User: The target is a bacterial HNH endonuclease, possibly a single domain of it.

Target sequence: MPRISKRLRKRIAETSHFCCEYCQTAQETSGAQMHIEHIIPLSRGGRSTENNLCYSCAWCNSFKWAKTHGIDPESGKQTPLFHPRKQKWREHFRWSDNGTIIVGLTGVGRATVVTLQLNNEYIVPARRHWVEAGWHPPTLPKEK

My starting minibinder, 85 residues long: MKMKKYSQKELAELESSYLDALLASGDDVRIPLELGDRTVPVPGGVFYFMAANFVTNKASQGMIVEEAEEEFLKRFKALFKRKLQ

A model of the two together, with the target as the first chain:
Amino acid sequence: MPRISKRLRKRIAETSHFCCEYCQTAQETSGAQMHIEHIIPLSRGGRSTENNLCYSCAWCNSFKWAKTHGIDPESGKQTPLFHPRKQKWREHFRWSDNGTIIVGLTGVGRATVVTLQLNNEYIVPARRHWVEAGWHPPTLPKEK
Amino acid sequence: MKMKKYSQKELAELESSYLDALLASGDDVRIPLELGDRTVPVPGGVFYFMAANFVTNKASQGMIVEEAEEEFLKRFKALFKRKLQ
């Protein structure tokens, strides 16, 4: 029995506008492989329901893996990672440096930036080129 | 389609080659992209980032690198044409 139906996978991808819900990287412009991610992993009691599933790129999927927390570099405290189904992206992050850098605005945001390496040495130059082409940042609904 | 099994070391070296090209491109390097009867310059950074993702993923699934690069180029051209409209 499949744990996540094809219909649910499609719905999650479409409601994310085919952008990673952690770093907002667009599938189309990046060529990234995308995943349906358990926000709380099965190994930690998470379920395969829409309120625990999000769309993520391969890098965010890999860096996050089974984590639910990271260290906020400002406070030094263990802090929950951003939860795409319970929190709004713009309340925890903003774009800076002409759209090339994600800045964490809260402990959750800062812990997520560091833990998922949202500004790694490869993605930042790619974002610069995407911005020059007019492809980035993505235009997403404000409630994201 | 001919299948090949690449080692994890080979896949890592392949990915690194594209990512190194990305970093070396800076802001100014352009790749000539042939779109039918015309050639347009595209930012190397966009090209190599997408190549690193697409080609390495296809090779990990057993596609020979040369074929994966051909498929990547087809997809990249289609994307670029859509974005020019």

Where does it sit on the target?

Advisor: The site includes the target's Gln27 to Gln33, Trp59, and a mostly helical stretch from Glu121 to Trp135. All structures and binding outcomes here are computed, not measured. Each round is compared with the reference, the best design so far.

User: In binder helix 2, Asn53 hydrogen-bonds to the target's Ser30 backbone and touches Gly31, Ala32 and Trp59. In helix 3, Lys83 rests on target Trp135. Does Asn53Leu/Lys83Gly bind better or worse than the start?

Advisor: Far worse; predicted binding drops sharply, and the start remains the reference. No reliable bound arrangement emerges. Leucine cannot make that hydrogen bond and glycine may loosen helix 3, but their effects cannot be separated.

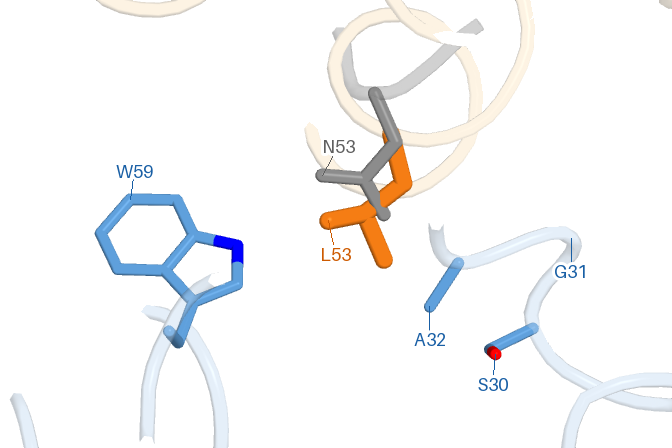
Asn53Leu near target Ser30, Gly31, Ala32 and Trp59, with the old side chain gray, the new one orange and target residues blue. The close-ups each come from a single predicted structure, whose polar contacts are dashed; the discussion ignores those that don't recur across predictions.

User: In binder helix 3, Arg75 has no lasting target contact, and Phe80 leans on target Trp135. Could Arg75Tyr/Phe80Leu cost some grip?

Advisor: No, the predicted grip tightens, making this the reference. Tyr75 hydrogen-bonds to the target's Glu28 backbone, and Leu80 still meets Trp135. Binder Leu19 and Asn53 make new interactions with target Trp59, while a few other contacts lapse. This round alone cannot credit either change.

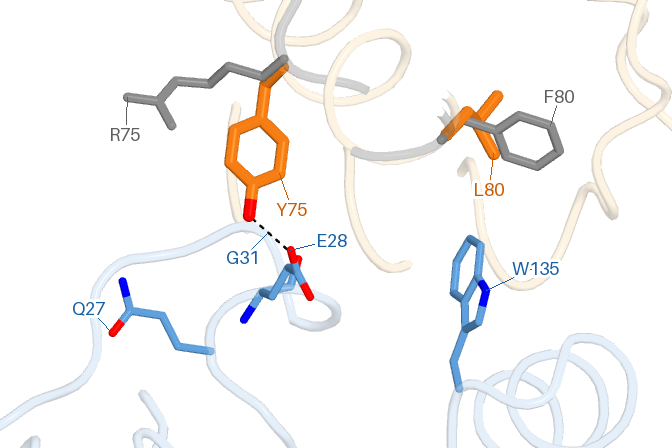
Arg75Tyr/Phe80Leu with target Gln27, Glu28, Gly31 and Trp135.

User: Leu23, in binder helix 1, lies against target Tyr122. Is Leu23His affinity-enhancing, affinity-reducing or affinity-neutral?

Advisor: Affinity-reducing in the prediction, so leucine stays. Histidine only grazes target Glu121, and binder Leu22 leaves target Pro125. The polar ring probably covers Tyr122 less well.

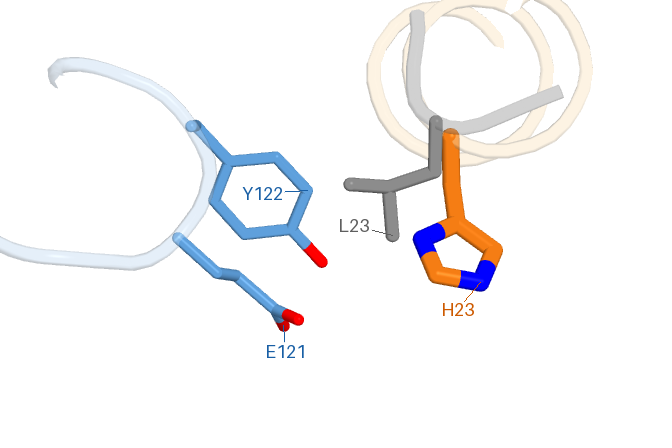
Leu23His with target Glu121 and Tyr122.

User: Binder Leu80 touches target Trp135. Does reverting it, Leu80Phe, sacrifice binding strength?

Advisor: Yes, predicted strength is sacrificed, so Leu80 stays. Phenylalanine still touches Trp135, while binder Gly26 and Val46 regain contacts with target His129 and Trp135 respectively. The contacts don't explain the drop, but this isolates a benefit from leucine.

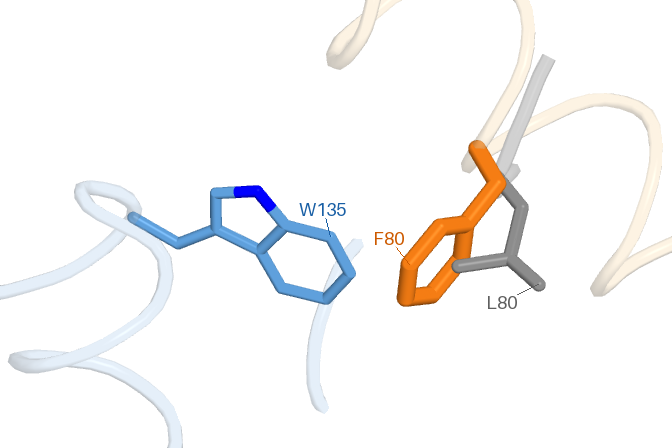
Leu80Phe beside target Trp135.

User: Binder Asn53 now hydrogen-bonds to the target's Ser30 backbone and Trp59. Before I order Asn53Asp, does it hurt binding?

Advisor: Yes, predicted binding suffers badly, so asparagine stays. The binder has no dependable placement. Aspartate is similar in size, but it cannot donate a hydrogen bond and probably puts a charge where little water can reach it.

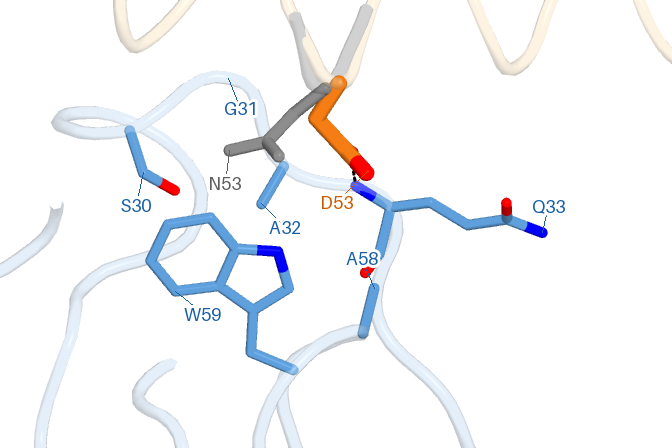
Asn53Asp with target Ser30 to Gln33, Ala58 and Trp59.

User: Leu19, in binder helix 1, contacts target Trp59 and Tyr122, and binder Tyr75 bonds to the target's Glu28 backbone. Is Leu19Arg/Tyr75Phe an upgrade or a downgrade?

Advisor: A large predicted downgrade, and neither change is kept. Arg19 still touches both rings, while Phe75 loses the hydrogen bond and meets target Gly31. Partly burying a charge may be costly, though the missing hydroxyl could contribute.

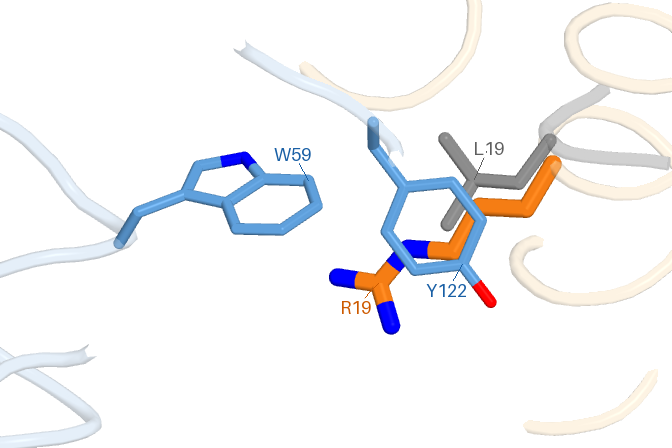
Leu19Arg with target Trp59 and Tyr122.

User: Leu79, in binder helix 3, touches target Glu28 and Trp135. Does Leu79Val bind better or worse than the reference?

Advisor: Neither; predicted binding is about the same, and the reference stands. The shorter valine keeps Glu28 but no longer reaches Trp135, suggesting that this particular contact is dispensable.

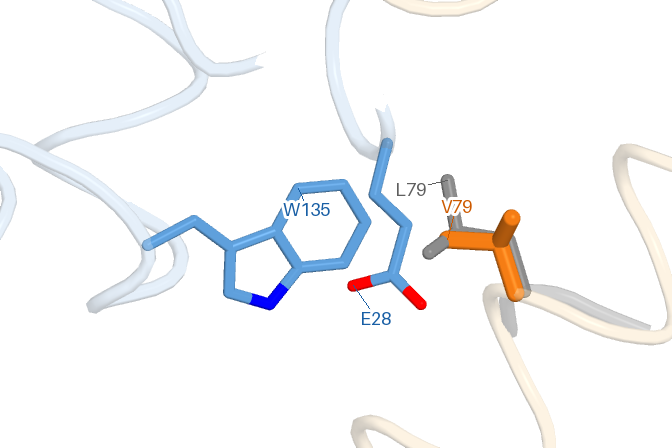
Leu79Val with target Glu28 and Trp135.

User: Val46, in binder helix 2, sits against target His129 and Trp130. Could Val46Leu loosen the grip?

Advisor: No, the modelled grip stays as before, and Val46 remains. Leucine additionally reaches target Trp135, while binder Leu22 loses target Pro125. Either aliphatic side chain seems to suit this aromatic patch.

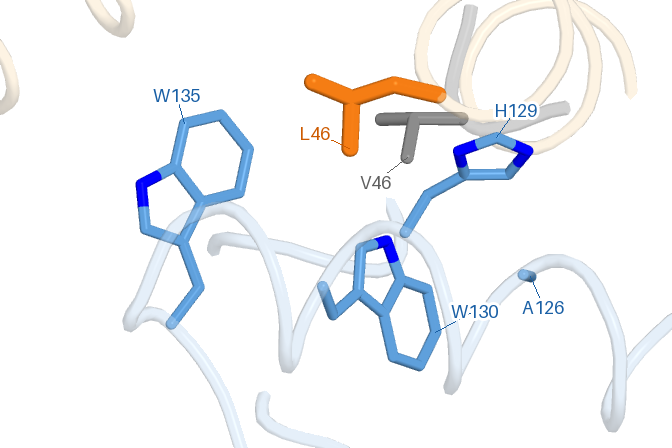
Val46Leu with target Ala126, His129, Trp130 and Trp135.

User: Asn57, in binder helix 2, just brushes target Gln33, and binder Tyr75 bonds to the target's Glu28 backbone. How would you categorise Asn57Tyr/Tyr75Val?

Advisor: Affinity-neutral as computed, so it isn't carried forward. Tyr57 lies against Gln33, Val75 makes no lasting target contact, and several other contacts shift. A gain could be offsetting a loss, or both changes may matter little.

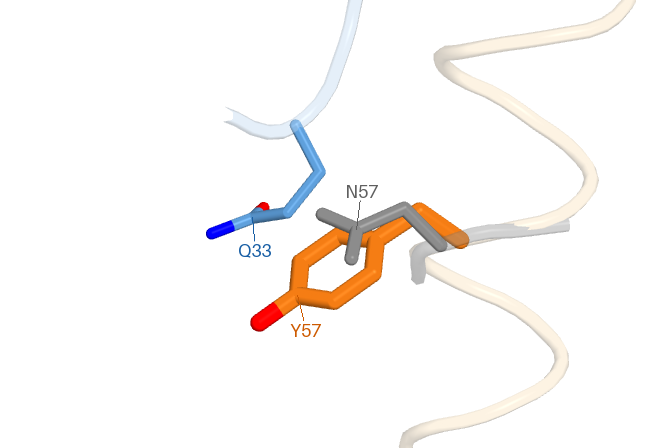
Asn57Tyr beside target Gln33.

User: Glu34, in binder strand 1, has no consistent partner on the target. Does Glu34Asp sacrifice strength?

Advisor: No, predicted strength is preserved, and the reference is unchanged. Aspartate also stays clear of the target, so shortening this side chain while keeping its charge probably alters little.

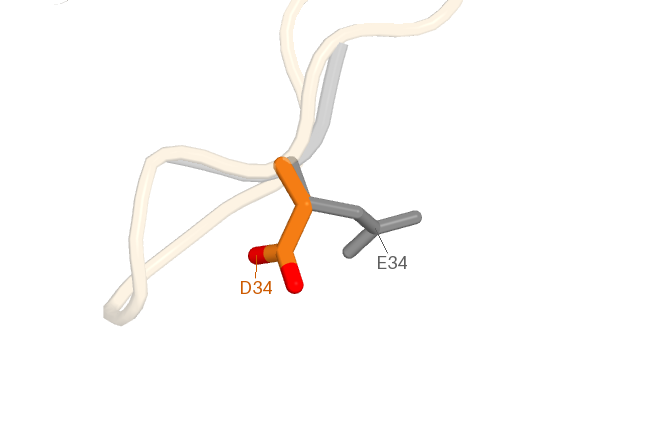
Glu34Asp, with no target residue close enough to draw.

User: Gly45, in binder helix 2, only skims target Ala126 and His129. Before Gly45Pro goes on my order sheet, does it hurt binding?

Advisor: No, it is predicted to help, and it joins the reference. Proline nestles against target Pro125 and His129, and binder Asp27 gains a hydrogen bond to His129. The ring probably fills space that glycine leaves empty, and may also stiffen the backbone.

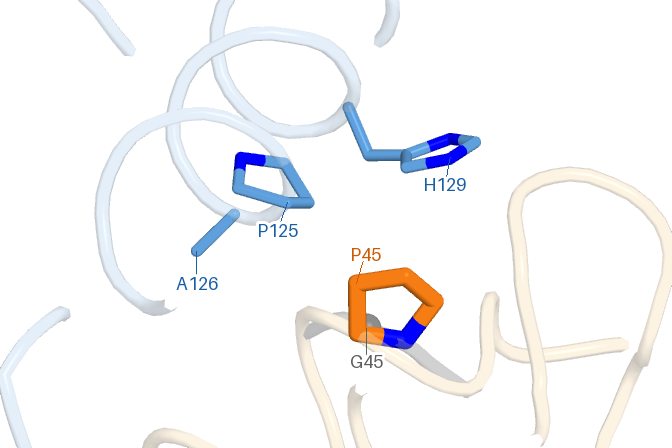
Gly45Pro with target Pro125, Ala126 and His129.

User: Phe72, in binder helix 3, makes no persistent target contact. Is Phe72Gln an upgrade or a downgrade?

Advisor: A predicted upgrade, and the new reference. Gln72 doesn't engage the target either. Elsewhere, binder Glu15 bonds to target Trp59, and binder Phe49 and Met50 settle against target Ser30. Met50 leaves target Thr29, and binder Asn53 loses both hydrogen bonds. The effect may be indirect, through how the helices sit, but the contacts give no clear cause.

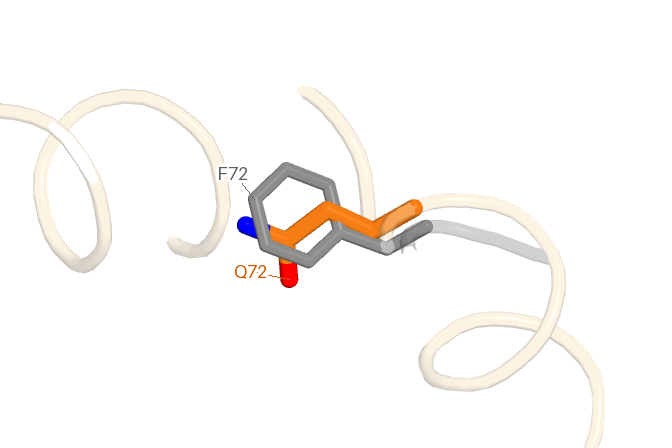
Phe72Gln, with no target residue near enough to show.

User: Met50, in binder helix 2, covers target Ser30 and Gly31. I'm considering Met50Gly: does it bind better or worse?

Advisor: Worse; predicted binding drops, and methionine stays. Glycine scarcely reaches Ser30. Removing the side chain probably leaves a gap at the interface and may make the helix less stable.

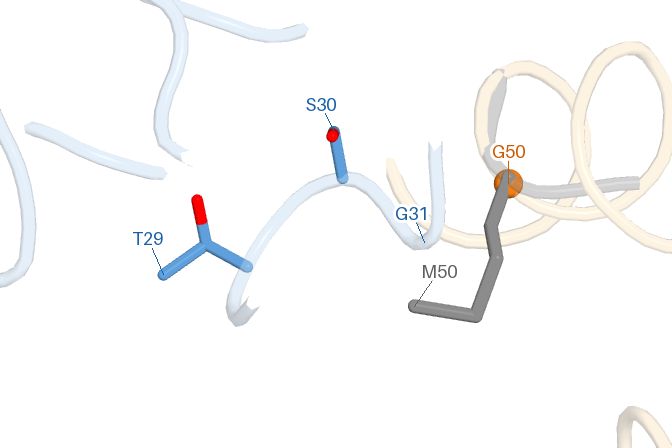
Met50Gly with target Thr29, Ser30 and Gly31.

User: Binder Asn57 now both touches and hydrogen-bonds to target Gln33. Could Asn57Ser cost some grip?

Advisor: No, the predicted grip holds steady, and the reference keeps asparagine. Serine makes both interactions with Gln33, so a smaller polar side chain appears sufficient.

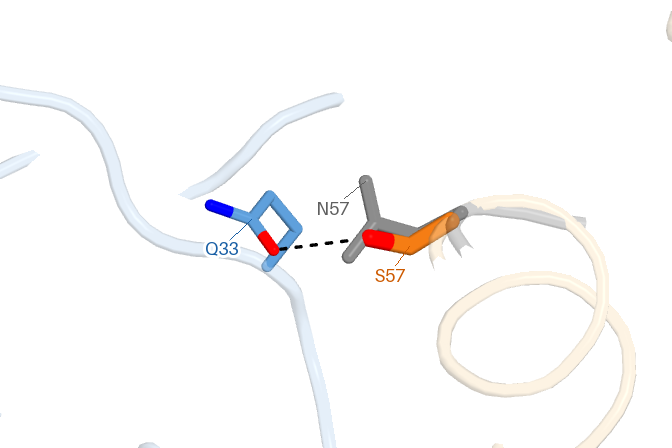
Asn57Ser beside target Gln33.

User: Binder Leu23 now rests on target Glu121 and Tyr122. Does Leu23Arg enhance affinity, reduce it or leave it alone?

Advisor: It is affinity-neutral in the prediction, so Leu23 remains. Arginine forms a salt bridge with Glu121 and hydrogen-bonds to Tyr122 while still lying against it. Its long chain may preserve the coverage that histidine loses, with the polar bonds merely repaying the cost of shedding water.

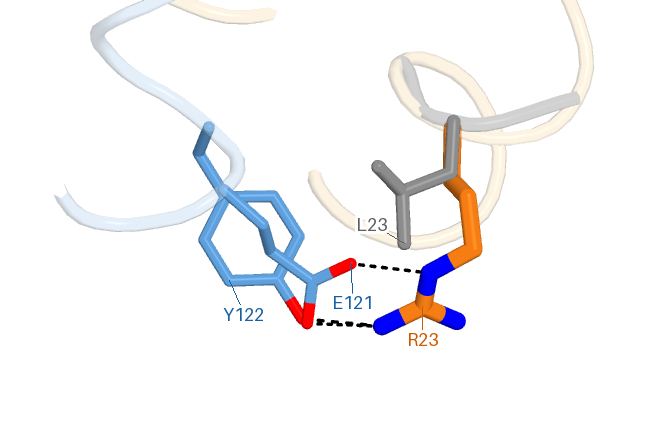
Leu23Arg with target Glu121 and Tyr122.

User: Phe54, in binder helix 2, contacts target Gly31. Does Phe54Tyr give up binding strength?

Advisor: No, computed strength is preserved, and the reference stands. Tyrosine only grazes Gly31. Binder Asn53 recovers its hydrogen bonds, while binder Glu15, Asn57 and Tyr75 lose bonds to target Trp59, Gln33 and Gln27 respectively. These shifts may roughly cancel.

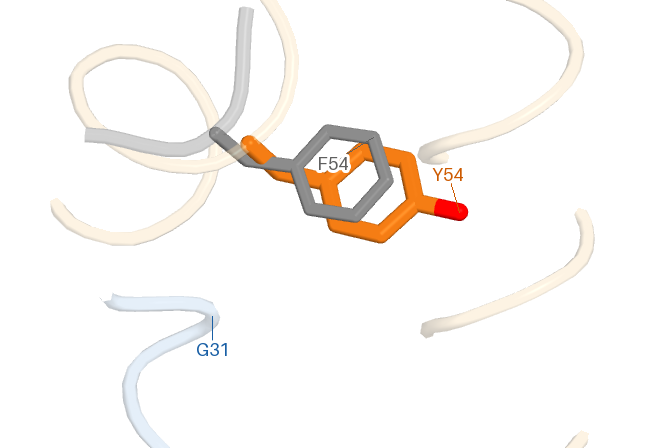
Phe54Tyr beside target Gly31.

User: Glu15, in binder helix 1, hydrogen-bonds to target Trp59, while Arg38, in binder strand 2, has no regular target contact. Before I order Glu15Gln/Arg38Gln, does it hurt binding?

Advisor: No, it is predicted to be essentially neutral, and neither change is kept. Gln15 just brushes Trp59, and Gln38 stays out of contact. Binder Asn53 bonds to target Ser30 and Trp59 again, perhaps compensating, while binder Tyr75 loses target Gln27 and Gly31.

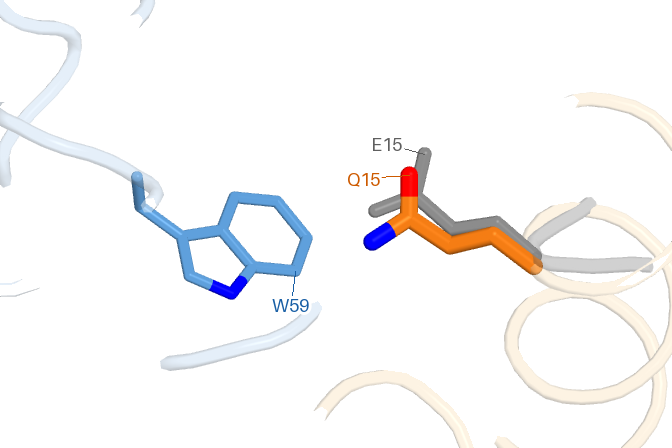
Glu15Gln beside target Trp59.

User: Pro43, in binder strand 2, leans on target His129. Is Pro43Ala an upgrade or a downgrade?

Advisor: Neither; the prediction is a sideways move, and proline stays. Alanine still touches His129, though binder Tyr75 loses its bond to the target's Gln27 backbone. The proline ring seems unnecessary for this contact.

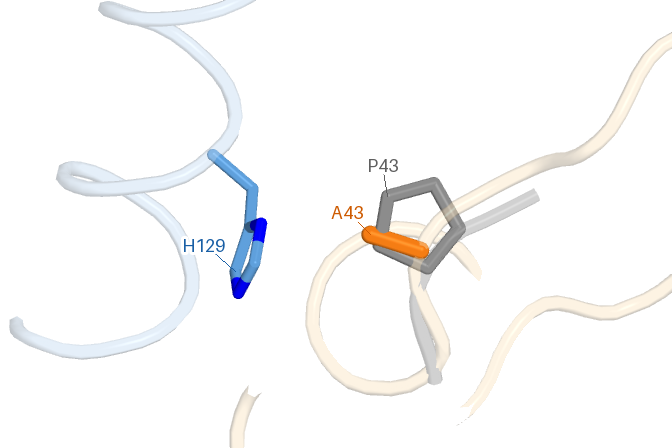
Pro43Ala beside target His129.

User: Which design ranks highest overall?

Advisor: The one carrying Gly45Pro/Phe72Gln/Arg75Tyr/Phe80Leu. It is predicted to bind far better than the start, and its interface is modelled with confidence.

Its sequence: MKMKKYSQKELAELESSYLDALLASGDDVRIPLELGDRTVPVPGPVFYFMAANFVTNKASQGMIVEEAEEEQLKYFKALLKRKLQ

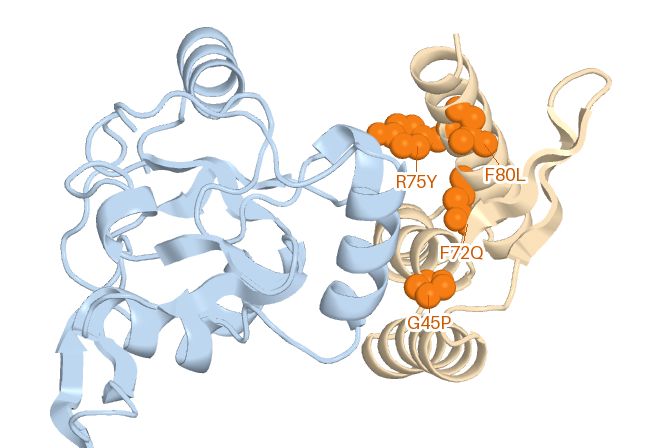
The whole final complex, with the target pale blue, the binder pale orange and side chains that differ from the start as orange spheres.

User: What does this target want from a binder?

Advisor: The predictions favor nonpolar cover for the target's aromatic residues. Binder Phe49, never varied here, sits centrally against target Trp59, Tyr122, Trp130 and their neighbours. Around it, binder Leu19, Leu22 and Leu23 cover target Tyr122, and binder Val46 meets target His129 and Trp130. Single changes in the binder favor proline over glycine at 45, methionine over glycine at 50, leucine over phenylalanine at 80 and, away from the interface, glutamine over phenylalanine at 72.

Among the binder's polar positions, they favor neutral asparagine at 53, although its hydrogen bonds come and go. Tyr75 bonds to the target backbone, but its separate value is unresolved. Salt bridges link binder Asp27 to target Arg128, and binder Arg82 and Lys83 to target Glu28. The binder tolerates arginine at 23, alanine at 43, leucine at 46, tyrosine at 54, serine at 57 and valine at 79, so extra contacts need not improve predicted binding.

The predictions argue against aspartate at binder position 53, histidine at 23 and glycine at 50. They also strongly disfavor Asn53Leu/Lys83Gly and Leu19Arg/Tyr75Phe, each judged only as a pair.